Design review of an antibody Fv against a beta-lactamase-related domain-containing protein from Nitrospirota bacterium

Target sequence, possibly a single domain of the protein: MKHKLKGNYEREREVWLDGERLDPKPSQKYHNHSPDGFNWGYLGSGCAQLALAIMLKLTGEAVGYQMFKEKVIAGLPQGESFEIEFEL

Starting heavy (HC) and light (LC) chains, each numbered sequentially: VH: EVQLVQSGAEVKKPGASVKVSCKASGYTFTSTAMHWVRQAPGQGLEWMGRILPDSGNTNYAQKFQGRVTMTRDTSISTAYMELSRLRSDDTAVYYCARKHFAYWGQGTLVTVSS VL: QSVLTQPPSVSEAPRQRVTISCSGSSSNIGISSVHWYQQLPGKAPKLLIYYNDKRAAGVSDRFSGSKSGTSASLAISGLQSEDEADYYCAATDVSLRAWVFGGGTKLTVL

Folding the sequences together gives this model.
Amino acid sequence: MKHKLKGNYEREREVWLDGERLDPKPSQKYHNHSPDGFNWGYLGSGCAQLALAIMLKLTGEAVGYQMFKEKVIAGLPQGESFEIEFEL
Amino acid sequence: EVQLVQSGAEVKKPGASVKVSCKASGYTFTSTAMHWVRQAPGQGLEWMGRILPDSGNTNYAQKFQGRVTMTRDTSISTAYMELSRLRSDDTAVYYCARKHFAYWGQGTLVTVSS
Amino acid sequence: QSVLTQPPSVSEAPRQRVTISCSGSSSNIGISSVHWYQQLPGKAPKLLIYYNDKRAAGVSDRFSGSKSGTSASLAISGLQSEDEADYYCAATDVSLRAWVFGGGTKLTVL
Repeated sequence: MKHKLKGNYEREREVWLDGERLDPKPSQKYHNHSPDGFNWGYLGSGCAQLALAIMLKLTGEAVGYQMFKEKVIAGLPQGESFEIEFEL
Repeated sequence: EVQLVQSGAEVKKPGASVKVSCKASGYTFTSTAMHWVRQAPGQGLEWMGRILPDSGNTNYAQKFQGRVTMTRDTSISTAYMELSRLRSDDTAVYYCARKHFAYWGQGTLVTVSS
Repeated sequence: QSVLTQPPSVSEAPRQRVTISCSGSSSNIGISSVHWYQQLPGKAPKLLIYYNDKRAAGVSDRFSGSKSGTSASLAISGLQSEDEADYYCAATDVSLRAWVFGGGTKLTVL
């Protein structure tokens, strides 16, 4: 199933998954990698937090989120907005 | 109105370095990445890298790693690209650009000839 | 060699329709949005289409973009002599962690 992910760097790095704003709080409660929320385009804590939030939202589990971070999130354009489509 | 105004054309000899400036106005300079793209005469567009003006962090295309340095001065909203050990095939127009290349500088011609 | 592949040139008669292809891979077009640029002789590139199919401000509705699989297409309908230019596609590549451009397509209106 295809999913759409959008990041708006200039609006406090807010992220939208399948048309719904992705709240950092649930994934932070599960494992707080980044108190400041989401980021992308490098290997680090904000990117780990985003990957975790996506996997929890889409699958209900954390399984595979570090791989998703490395394969997708870290490759996004750091310091910029983006729109992508992906399948798990 | 967003403007990106670049420094003037340069003529260099092989082995020298060049530093091109890009002064930004009309937006918050530190809010997004600044990219550098070059175009050799009669050729296509080639991404060189980008700088994040707030942190100074850079990401360079593999081809330019070791020869390119990107910096900025946030007090004057200006980004810089320096290319060292110039060769004749570095002759190109060099552009700064931002926001998925929605905004471009006017370009800076750098000619490398012996 | 450019990472994204475009035909070097295309031509078509006035008032006809032309498409320009941009072929990539799963690490770029397959996941990332495609943007399109027009470059008139001696000018900086100008954004036409961003995020696959959105037109930039002031761009005629004769220009449209689409993406399928690992390929993207720019379509220009109602061709005019003013459309003679070079056209480039661009996308991020998540494996290279870089922006990549197509090699460019010269459009001639005959």

Every structure and effect on binding described here is a computed prediction, not a measurement.

1. LC S33N replaces a CDR-L1 serine that hydrogen-bonds to the backbone of E83, in a target strand. The swap is predicted to be strongly deleterious. The variant cannot be placed on the target with confidence, so its contacts are unknown. A serine reaching the target backbone may leave little room for a longer side chain.

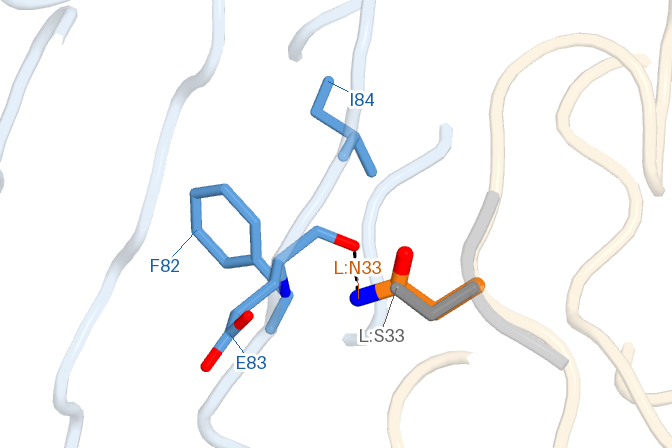
LC S33N is shown beside target F82, E83 and I84, with the old side chain in gray, the new one in orange and target residues in blue. In every panel, a dashed line is a polar contact in that particular model; the discussion ignores those that don't recur across predictions.

2. LC R97N changes a CDR-L3 arginine that hydrogen-bonds to the backbone of target G41 and A74. The calculation disfavors it. Asparagine only grazes those residues and target G75 and L76, probably because it is too short to deliver a donor to the carbonyls that arginine reaches.

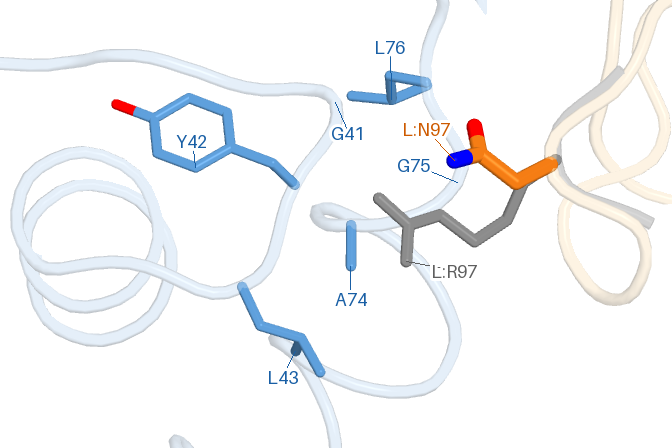
LC R97N is shown with target G41, Y42, L43, A74, G75 and L76.

3. LC V94I adds a carbon to a CDR-L3 side chain resting on G75, in a target helix. This is predicted to be beneficial, and the variant becomes the parent. Isoleucine still lies against G75, while LC I31 loses contact with target F86. Glycine leaves the helix surface open, and a larger aliphatic group may cover it better, although no new contact accounts for the gain.

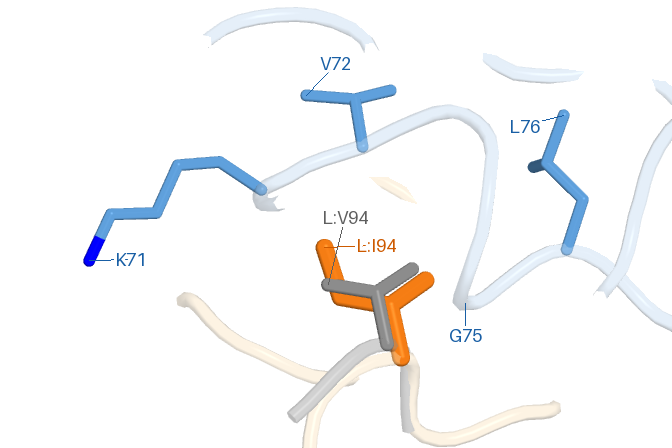
LC V94I is shown with target K71, V72, G75 and L76.

4. LC R97Y puts an aromatic ring in place of the arginine, which in the new parent leans on target A74. The variant is strongly disfavored by the calculation. Tyrosine keeps that contact, but LC I31 loses both its packing on target I84 and its backbone hydrogen bond with E85, and LC W99 loses its bond to target E80. New contacts, from LC Y51 to the target S81 backbone and from LC W99 to target P77, appear not to compensate. The rigid ring may shift how the whole light chain sits.

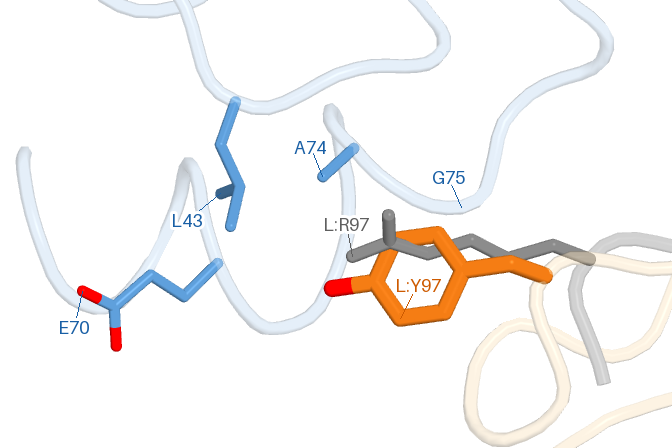
LC R97Y is shown with target L43, E70, A74 and G75.

5. LC I31F enlarges a CDR-L1 residue that packs against target I84 and pairs, backbone to backbone, with E85. The predicted effect is strongly deleterious. Phenylalanine touches target V72, L76 and I84, but the backbone hydrogen bond is gone. Fitting a ring between helix and strand probably pushes the loop off the strand edge, a loss that extra hydrophobic contact does not repay.

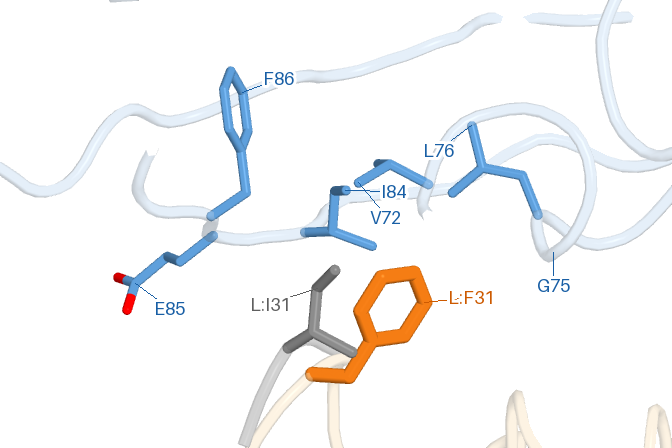
LC I31F is shown with target V72, G75, L76, I84, E85 and F86.

6. LC R97F exchanges the arginine lying against target A74 for a nonpolar ring. It is disfavored by the calculation, though less severely than tyrosine. Phenylalanine settles on target L43 instead, and the binder gains contacts with target E10, E80 and S81 elsewhere. Yet LC I31 again lets go of target I84 and E85, and LC W99 of E80. The shared pattern suggests that a ring here disturbs neighboring anchors.

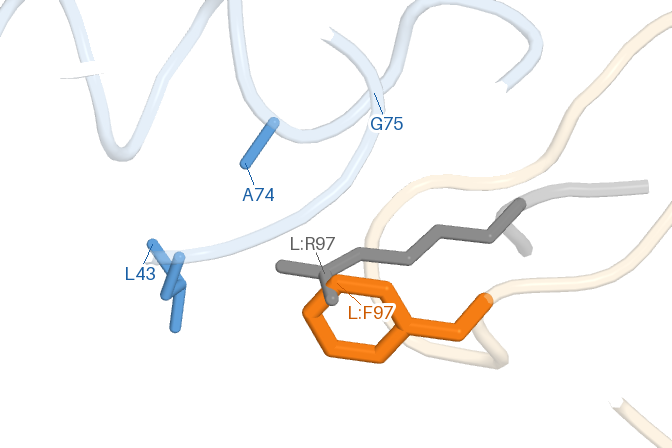
LC R97F is shown with target L43, A74 and G75.

7. LC D93N removes the charge from a CDR-L3 aspartate that only brushes target G75. The swap is predicted to be neutral, and the parent is retained. Asparagine makes no consistent contact with the target. As the two side chains have much the same shape, the charge itself seems to matter little.

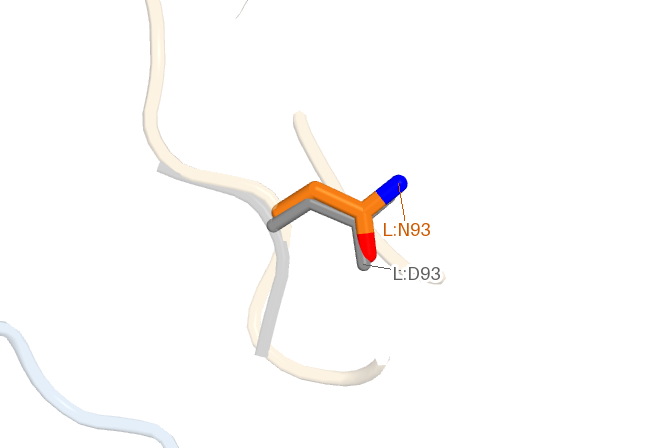
LC D93N is shown with no target residue near enough to draw.

8. LC G30L adds a side chain at a CDR-L1 glycine in marginal contact with target E85. The calculation disfavors this variant. Leucine gets no better hold on E85, and the adjacent LC I31 comes away from target I84. Glycine may permit a loop conformation that seats the isoleucine.

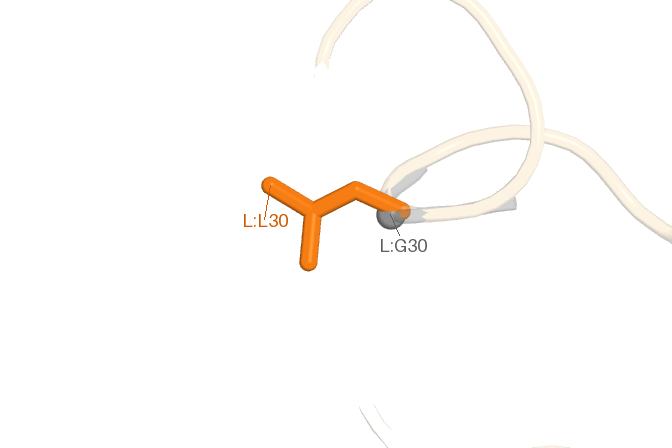
LC G30L is shown with no target residue in drawing range.

9. LC S33N returns, now on the parent carrying LC V94I, where the serine still bonds to the target E83 backbone. Again the swap is predicted to be strongly deleterious. This time there is a model to inspect, in which asparagine keeps the hydrogen bond and also packs against E83. These contacts do not explain the penalty, but the result in both backgrounds is consistent with a site that prefers a small side chain.

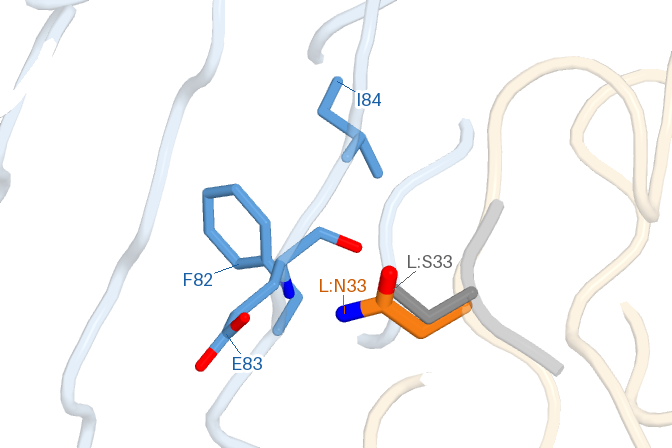
LC S33N is shown with target F82, E83 and I84.

10. LC D93G deletes the side chain of the aspartate at the fringe of target G75. The variant is strongly disfavored by the calculation. Glycine has no lasting target contact, while LC I31 loses target I84 and LC W99 loses its hydrogen bond to target E80. Since asparagine is tolerated, the likely cause is a loosening of CDR-L3 rather than the missing charge. A residue can matter while hardly touching the target.

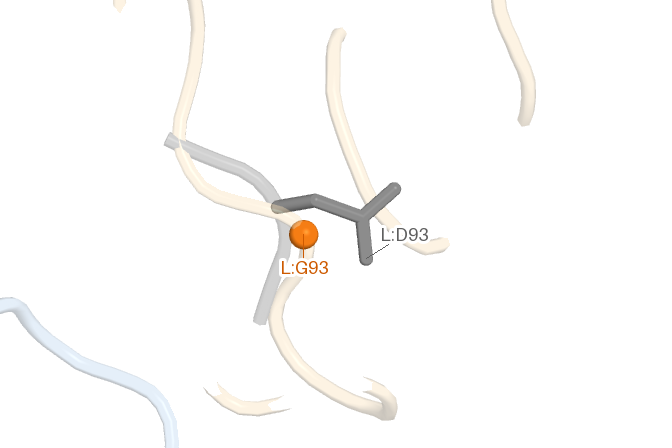
LC D93G is shown with no target residue close enough to include.

11. HC L52V shortens a CDR-H2 leucine that lies against Q78, in a target loop. The calculation favors the swap, and it joins LC V94I in the parent. Valine packs on both target Q78 and G79. HC A33 loses its packing on target E80, but the light chain gains contacts: I31 with target F86, I94 with V72, and R97 with the E70 backbone. The smaller side chain may let the target loop approach more closely, improving the fit across both chains.

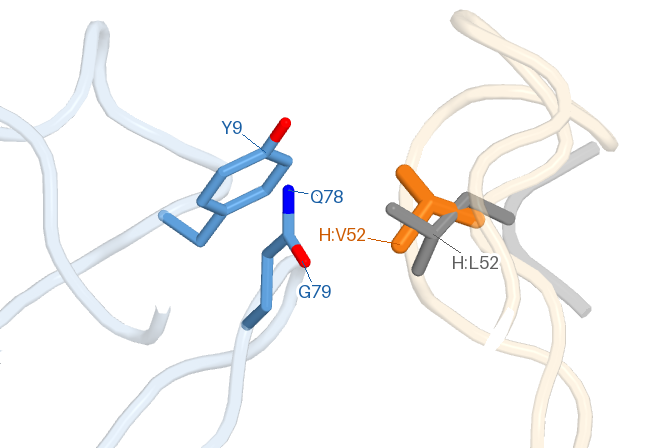
HC L52V is shown with target Y9, Q78 and G79.

12. LC Y51F takes the hydroxyl off a CDR-L2 tyrosine packed against target F82 and E83. The predicted effect is neutral, so tyrosine stays. Phenylalanine keeps these contacts and adds target S81. Elsewhere, HC H35 gains packing on target E80 and LC W99 on P77, while LC I94 loses target V72. The ring appears to do the work, with the hydroxyl dispensable.

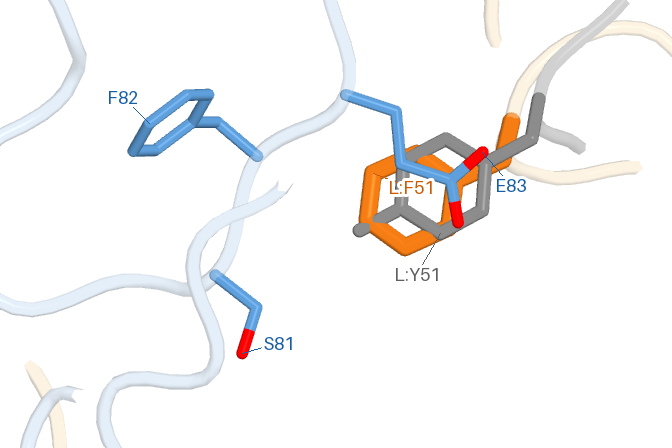
LC Y51F is shown with target S81, F82 and E83.

13. LC R97Q substitutes a neutral amide for the arginine, which now bonds to the target E70 backbone and lies along A74 and G75. This variant is predicted to be deleterious. Glutamine bonds to the A74 backbone but misses E70, and LC I31 and I94 lose target F86 and V72, respectively. Arginine's combination of length, flexibility and charge seems to suit this helix better than amides or rings do.

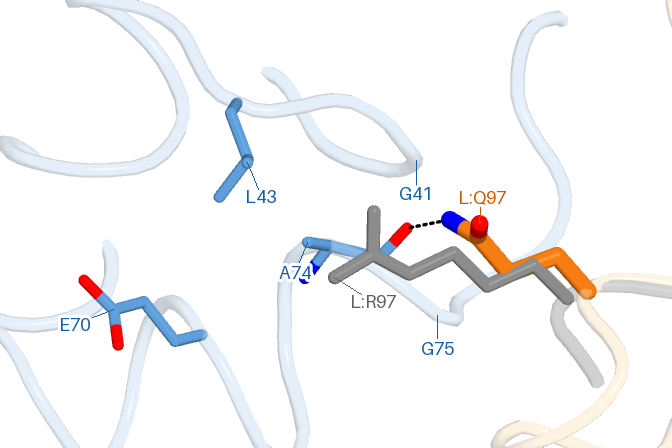
LC R97Q is shown with target G41, L43, E70, A74 and G75.

14. LC K54T replaces a CDR-L2 lysine that forms a salt bridge with target E83. The swap is disfavored by the calculation. Threonine, short and uncharged, has no persistent target contact. No other contact changes, so the lost charge pair is the simplest explanation.

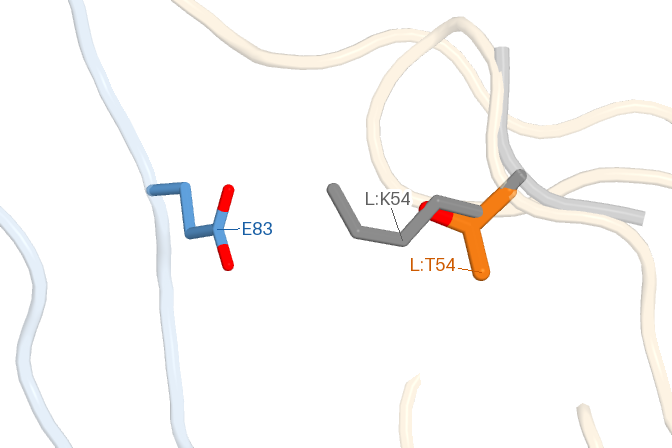
LC K54T is shown with target E83.

15. HC A33N enlarges a CDR-H1 alanine that sits against target G79 and shares a backbone hydrogen bond with it. The prediction is strongly deleterious. Asparagine makes new hydrogen bonds to target E80 and the Q78 backbone, but the backbone pairing with G79 disappears. HC V52 also loses target Q78 and G79, and HC S31 its bond to target E10. The larger side chain probably props the surfaces apart, costing more than its own bonds supply.

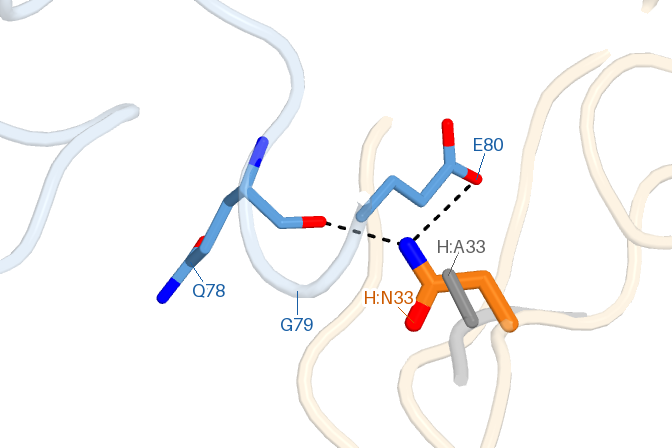
HC A33N is shown with target Q78, G79 and E80.

16. HC R50S trims a CDR-H2 arginine that hydrogen-bonds to both the side chain and backbone of target Q78. This is predicted to be beneficial, and the swap is kept. Serine makes no stable target contact, but HC N57 now bonds to Q78 and LC W99 packs on target P77. Arginine may have been crowding this loop or paying a desolvation cost that its bonds did not recover.

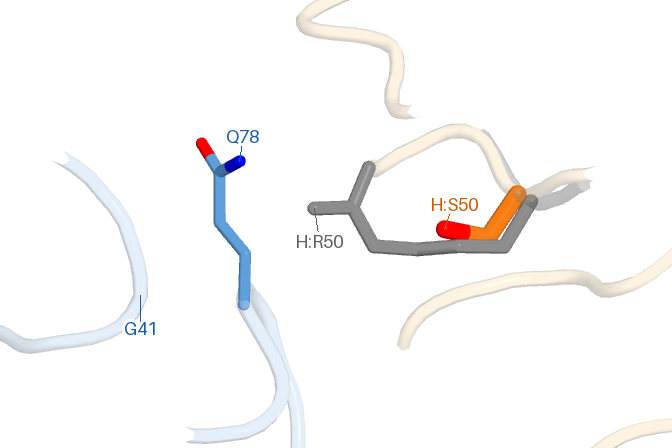
HC R50S is shown with target G41 and Q78.

The best design combines LC V94I, HC L52V and HC R50S. The calculation strongly favors it over the starting design, and its interface is modelled with confidence.

Final sequences: VH: EVQLVQSGAEVKKPGASVKVSCKASGYTFTSTAMHWVRQAPGQGLEWMGSIVPDSGNTNYAQKFQGRVTMTRDTSISTAYMELSRLRSDDTAVYYCARKHFAYWGQGTLVTVSS VL: QSVLTQPPSVSEAPRQRVTISCSGSSSNIGISSVHWYQQLPGKAPKLLIYYNDKRAAGVSDRFSGSKSGTSASLAISGLQSEDEADYYCAATDISLRAWVFGGGTKLTVL

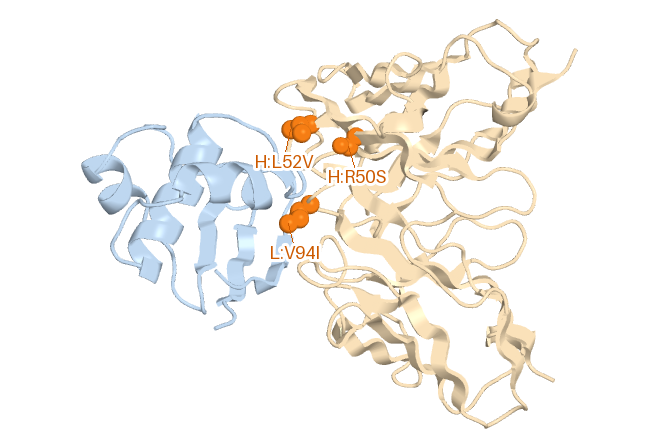
The final complex is shown with the target in pale blue, the binder in pale orange and the side chains that differ from the start as orange spheres.

Along the target's P77–E80 loop, the predictions favor compact side chains that allow a close approach: alanine at HC 33, preserving the backbone bond to G79, valine at HC 52 and serine at HC 50. Around them, HC N57 bonds to target Q78, HC H35 and LC W99 bond to E80, and LC T92 and W99 cover P77. Target E10 is met by the positive charges of HC R98 and K99, together with HC S31 and T32, though none of these is varied here.

On the target's F82–F86 strand, the predictions favor isoleucine at LC 31, with its backbone paired to E85, serine at LC 33, and either tyrosine or phenylalanine at LC 51. Lysine is preferred to threonine at LC 54, although its salt bridge to target E83 is not seen in the final model. Against the target helix, the favored residues are isoleucine at LC 94, covering V72 and G75, and arginine at LC 97, reaching the E70 backbone.

The calculation argues against rings at LC 31 or 97, amides at LC 97, and asparagine at either LC 33 or HC 33. It also favors keeping glycine at LC 30 and avoiding it at LC 93, probably to preserve loop shape. Above all, it disfavors added side-chain contacts that come at the expense of backbone pairing with target G79 or E85.